# Single-residue variants of a minibinder against an Enterobacterales esterase

The target was a predicted esterase from Enterobacterales. Its binding site comprised an exposed β-strand, the largely nonpolar surface between that strand and a neighbouring helix, and a rim of loops bearing charged residues.

Target sequence: MIIYLHGFDSNSPGNHEKVLQLQFIDPDVRLISYSTLHPKHDMQHLLKEVDKMLQLNADERPLICGVGLGGFWAERIGFLCDIRQVVFNPNLFPDENMEGKIDRPEEYMDIATKVRE

Starting minibinder, 63 residues: MEEDVEKLREELKGYPVPLELDGRGNMRVNIGPVETEEAGRRVFSLAFAAATRMVKAAREADQ

Predicted structure:
């Protein structure tokens, strides 16, 4: 099982292409949709969805993958859930990069500090 | 894992794609600036395929 987290542009055709490429390695690819706009709520949502998938697939060790902002979340969620991570161009400074794009970019600050460690 | 990383770098020859591995088998793939969107897609596809191949090998070793 491969869990894929999309980036800030959640409707991009590029996300579909990346899912197709992952299916070459493991046909069970699961994209988790999240808002990208509400960091604290997104974290709770991602944790809940990943925990549910782990309970349903207890015999399989998953991989979590993501690009950009999805890479940021893949690292954070992967660390918290003890899941192997492979991330591409992760956004390590969303507290800075998301300013002006979302209402509460400061919610990223503590989370981003943990990912950069 | 060092051998797999070296093979990935050879496949991506000419592109600035540094790989970061931690001691737990997690990987960051940092694709540098590319001149065209087509080149970016090609580099990303190669890096993605090689990284997932390395992860597949690591998963088999964990069993």
């Amino acid at each position: 099982m491969i869990i894929y987290l999309h980036g800030f542009d959640s409707n991009s055709p590029g996300n579909h292409e990346k899912v197709l490429q992952l299916q070459f390695i493991d046909p069970d690819v699961r994209l988790i949709s999240y808002s990208t706009l509400h960091p604290k709520h997104d974290m709770q949502h991602l944790l809940k969805e990943v925990d549910k998938m782990l309970q349903l697939n207890a015999d399989e060790r998953p991989l979590i993958c993501g690009v950009g902002l999805g890479g940021f979340w893949a690292e954070r969620i992967g660390f918290l859930c003890d899941i192997r991570q492979v991330v591409f161009n992760p956004n390590l400074f969303p507290d800075e990069n998301m300013e002006g794009k979302i209402d509460r970019p400061e919610e990223y600050m503590d989370i981003a500090t943990k990912v950069r460690e | 894992m060092e051998e797999d990383v070296e093979k990935l770098r050879e496949e991506l020859k000419g592109y600035p794609v540094p790989l970061e591995l931690d001691g737990r088998g997690n990987m960051r793939v940092n694709i540098g600036p590319v001149e065209t969107e087509e080149a970016g897609r090609r580099v990303f596809s190669l890096a993605f395929a090689a990284a997932t191949r390395m992860v597949k090998a690591a998963r088999e070793a964990d069993q």

In the starting model, the binder's second strand paired with the target through backbone hydrogen bonds to target Q85, V87 and N89, while the binder's second helix covered the adjacent surface. All structures and binding outcomes described here were computed, not measured.

Each variant was compared with the parent sequence, meaning the best design at that point. Target residues are labelled as such, and all others belong to the binder.

## R28I

When R28I was assessed, the binder was predicted to perform like the parent sequence. On the second strand, R28 had lain against target E75, V87, P90 and L92, forming a salt bridge with target E75 and a hydrogen bond to the backbone of target V115. Isoleucine kept only the contacts with target V87 and P90. The arginine's polar interactions therefore appeared dispensable, although removing them brought no advantage and R28 was retained.

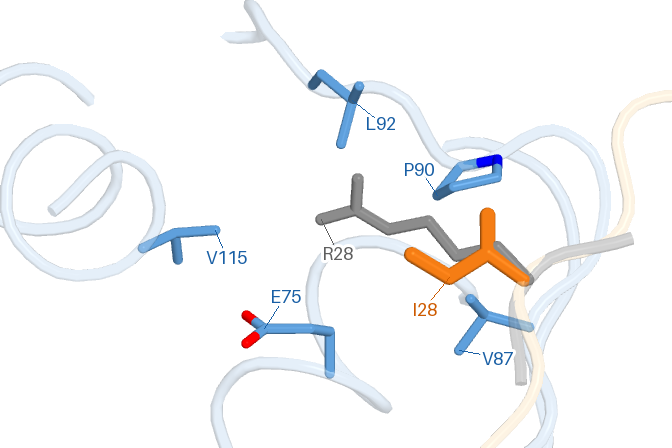
R28I beside target E75, V87, P90, L92 and V115, with the old side chain in gray, the new one in orange and target residues in blue. Throughout, dashed lines are the polar contacts of just the one model drawn; the text goes by what most predictions agree on, which may be fewer bonds.

## A58W

In silico, the affinity of the A58W variant was on par with that of the parent sequence. A58, late in the second helix, had only grazed target R84, whereas tryptophan rested against it. Aromatic rings can stack favorably on arginine, but the added contact gave no evident return, and the edit was set aside.

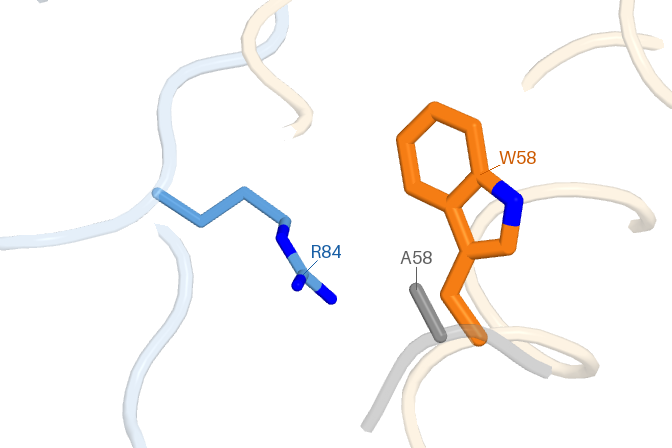
A58W and target R84.

## I31V

The predicted effect of I31V was, in a word, neutral. In the loop after the second strand, both residues made a backbone hydrogen bond to target N89. Valine is one carbon smaller but still branched and nonpolar, which may explain why it was tolerated. I31 stayed in place.

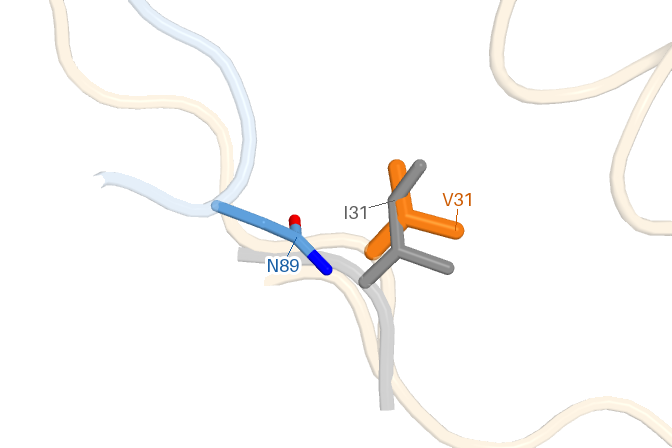
I31V next to target N89.

## R59N

For modelled binding to the target, R59N was highly beneficial. Near the end of the second helix, R59 had formed a salt bridge with target D26 and hydrogen bonds to the backbone of target M1 and R61. Asparagine instead bonded to the backbone of target R61 and P62 and lay against target R84. Among other shifts, F48 gained contacts with target Y4 and C65, while M27 lost its packing against target V86.

The short, neutral amide may have suited this arginine-bearing rim better than another long, positive side chain, allowing the helix to settle. R59N was carried forward.

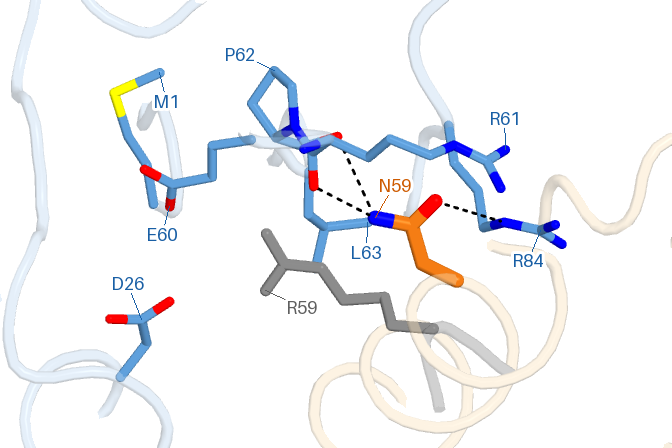
R59N among target M1, D26, R61, P62 and R84.

## A49I

On assessment, the A49I binder was predicted to outperform the parent sequence. A49, in the second helix, had scarcely reached target Q21 and I25, and isoleucine packed against both. The larger nonpolar side chain probably filled space between the binder and target helices. Q63 also gained a hydrogen bond to the backbone of target R61. A49I joined R59N in the parent sequence.

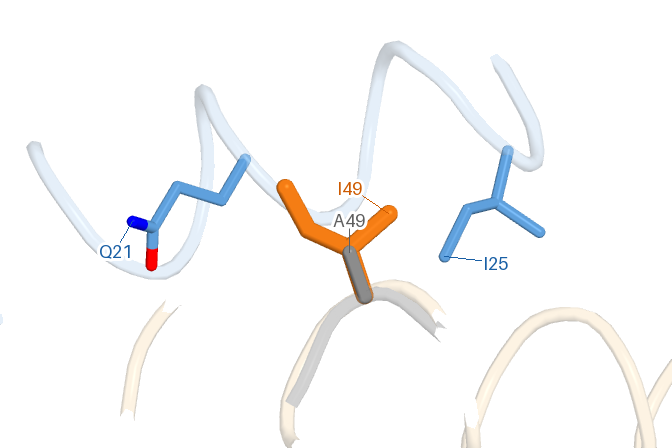
A49I with target Q21 and I25.

## G25L

The computed affinity of the G25L variant declined relative to the parent sequence. G25, at the start of the second strand, had made only marginal contact with target R84 and Q85, and leucine merely brushed target R84. The contacts did not explain the decline, though glycine can adopt backbone conformations that are costly for leucine. G25 was kept.

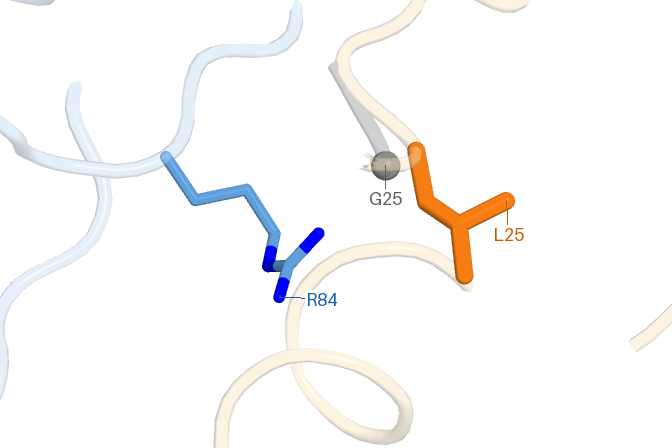
G25L near target R84.

## F48D

Put briefly, F48D was predicted to be far worse. From the second helix, F48 had reached into a pocket lined by target Y4, K18, Q21, L22, C65 and F88. With aspartate, the binder could not be placed reliably on the target, so no new contacts could be assigned. Replacing a large ring with a small charged group would be expected to leave a cavity and bury a poorly solvated charge. The edit was rejected.

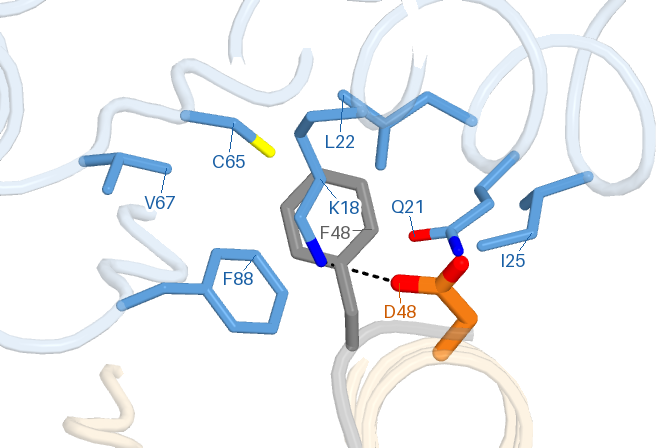
F48D with target K18, Q21, L22, I25, C65, V67 and F88.

## M27L

For predicted binding, M27L was beneficial. Both residues maintained the strand pairing with target Q85 and V87, but leucine also restored the packing against target V86 that methionine had lost. Nearby, I31 came to rest against target N89. The branched, less flexible side chain plausibly fitted more snugly beside the target strand, and M27L was carried forward.

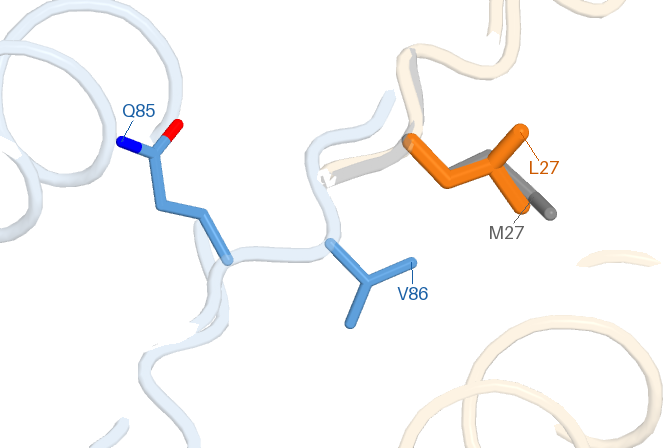
M27L alongside target Q85 and V86.

## I31T

Assessed in the model, the I31T binder underperformed the parent sequence by a wide margin. Threonine kept the backbone hydrogen bond to target N89 but exchanged isoleucine's packing on that residue for a further hydrogen bond. Elsewhere, S45 lost its bond to target Q21, F48 its contact with target C65, and Q63 its bond to target R61. Because the similarly shaped valine had been tolerated in the starting design, polarity was a likelier cause than size. I31 was retained.

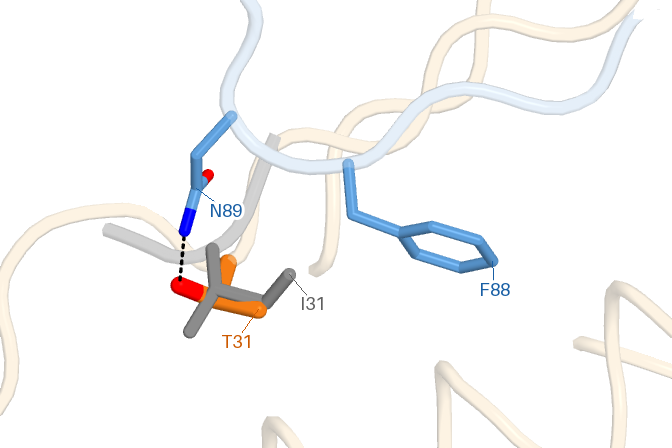
I31T with target F88 and N89.

## L27A

In silico, the affinity of the L27A variant fell far below that of the parent sequence. Alanine preserved the strand pairing and still touched target V86, but I31 no longer packed against target N89, and A58 lost a backbone hydrogen bond to target R84. A methyl group presumably left empty much of the space that leucine or methionine had occupied. L27 was kept.

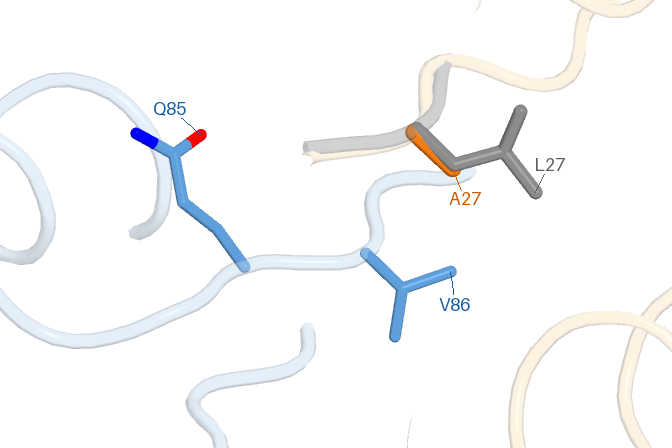
L27A alongside target Q85 and V86.

## V55M

In a word, the prediction for V55M was better. Valine and methionine both contacted target L63, R84 and V86 from the second helix, so the longer, flexible chain may simply have filled that patch more completely. G25 gained a backbone hydrogen bond to target R84 and I31 reached target F88, while the losses included the contact of I49 with target I25 and the salt bridge from R24 to target D82. V55M entered the parent sequence.

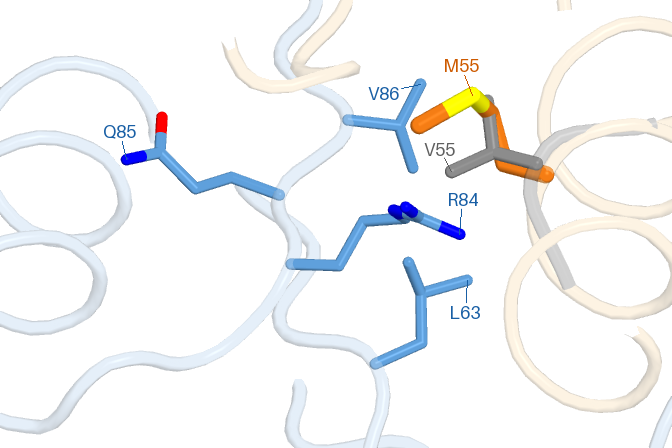
V55M with target L63, R84, Q85 and V86.

## M55Y

For computed binding, M55Y was very harmful. Like methionine, tyrosine touched target L63, R84 and V86, but the contacts just gained by G25 and I31 disappeared, as did that of F48 with target C65. The rigid, hydroxyl-bearing ring may have been too bulky for a site that accepted valine and preferred methionine. M55 remained.

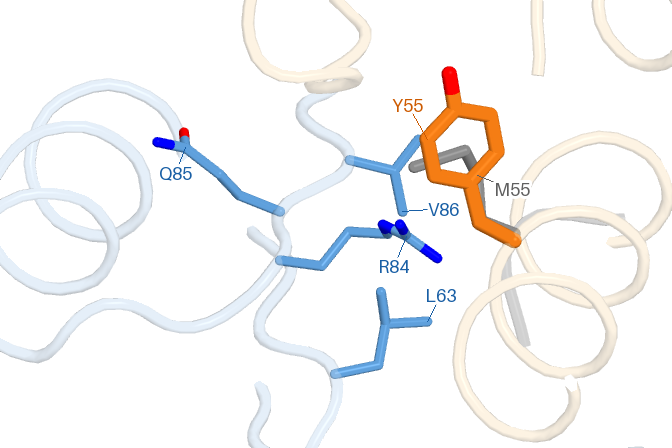
M55Y with target L63, R84, Q85 and V86.

## I31Y

When I31Y was assessed, the binder was predicted to fall well short of the parent sequence. Tyrosine retained the backbone bond and packing with target N89 but lost isoleucine's contact with target F88. As with threonine, S45 parted from target Q21 and F48 from target C65. Together, the substitutions here suggested a need for a compact, nonpolar side chain, and the edit was discarded.

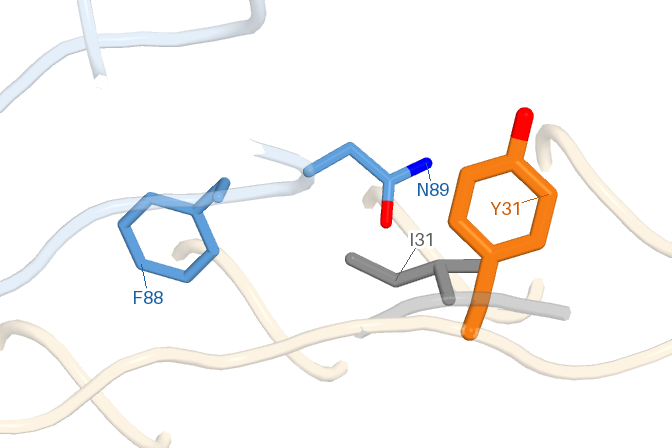
I31Y beside target F88 and N89.

## N30T

The modelled affinity of the N30T variant was about equal to that of the parent sequence. N30, just beyond the second strand, had only skimmed target N89 and P90, and threonine made similarly faint contact with target N89. Neither side chain seemed to contribute much, and N30 was left unchanged.

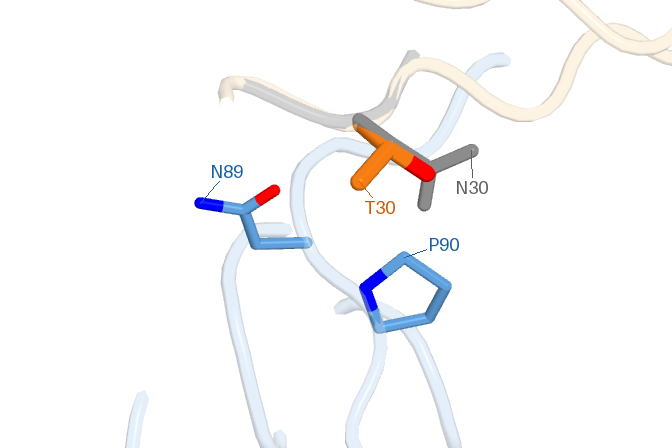
N30T near target N89 and P90.

## R24K

The prediction for R24K could be summed up as neutral. In the loop before the second strand, R24 had leaned on target F79, whereas lysine hardly reached target F79 or R84. Lysine conserved the positive charge, and the lost peripheral packing apparently mattered little. R24 was retained.

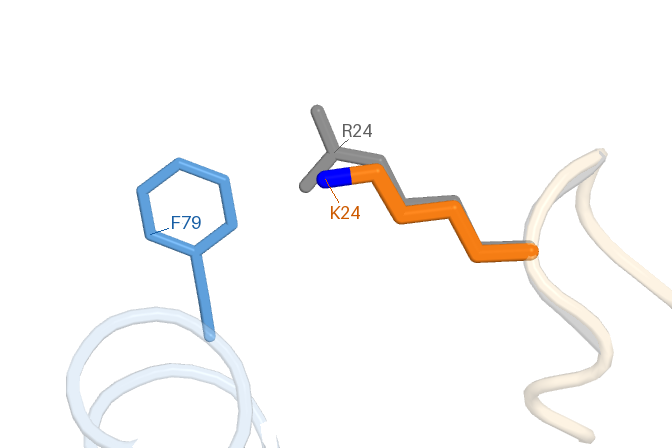
R24K and target F79.

## I31T in the M55 background

For predicted binding, I31T was again strongly detrimental. Isoleucine had by now packed against both target F88 and N89, and threonine traded those contacts for an extra hydrogen bond to target N89. The links from S45 to target Q21 and from F48 to target C65 were lost once more. Renewed contact between I49 and target I25 evidently did not compensate, and the edit was rejected.

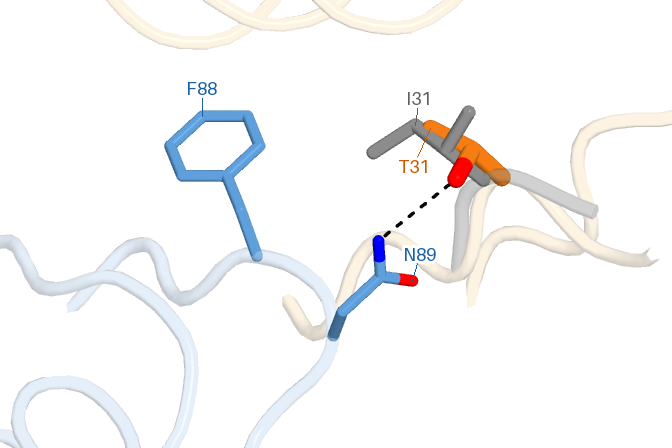
I31T next to target F88 and N89.

## D62Y

On assessment, the D62Y binder was predicted to perform much like the parent sequence. At the end of the second helix, D62 had formed a salt bridge with target R84, while Y62 made a backbone hydrogen bond to target R61. N59 gained a hydrogen bond to target R84, but A58 and Q63 lost their bonds to the target. These exchanges appeared to cancel, and the edit was not adopted.

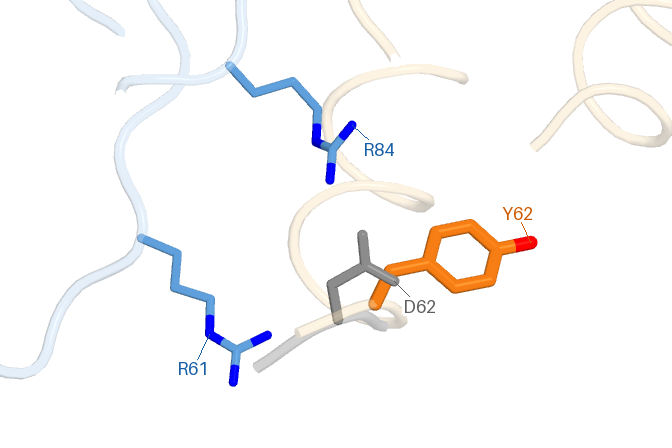
D62Y with target R61 and R84.

## M27L/A49I/V55M/R59N

The best design of the series carried M27L/A49I/V55M/R59N. It was predicted to bind far better than the starting design, and its interface was modelled with confidence.

Final sequence: MEEDVEKLREELKGYPVPLELDGRGNLRVNIGPVETEEAGRRVFSLAFIAATRMMKAANEADQ

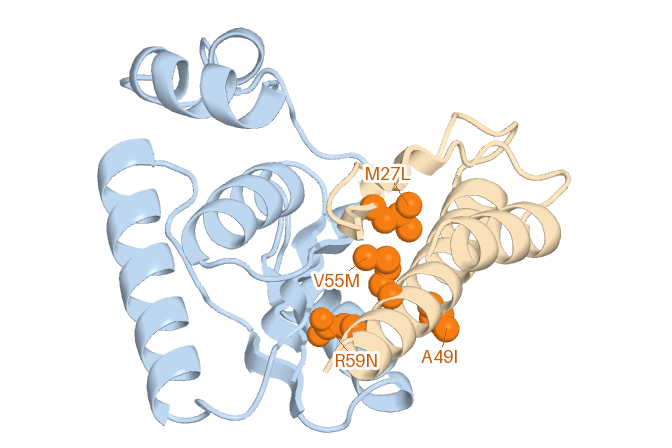
The whole final complex, with the target in pale blue, the binder in pale orange and the M27L/A49I/V55M/R59N side chains as orange spheres.

## What the predictions favored against this target

The predictions favored a binder that paired its strand with target Q85 to N89 and covered the adjoining surface with well-fitted nonpolar side chains. These were leucine at binder position 27, a compact branched residue such as isoleucine at 31, phenylalanine at 48, isoleucine over alanine at 49, and flexible methionine at 55. V29 and F44 also lay against target F88 but were not varied. At position 59, a short amide bonding to the target backbone was strongly preferred to arginine.

The substitutions tried at binder positions 24, 28, 30, 58 and 62 made little predicted difference, even when they removed a salt bridge. The models argued against aspartate in the pocket at 48, hydroxyl-bearing residues at 31, tyrosine at 55, truncation to alanine at 27, and leucine in place of glycine at 25.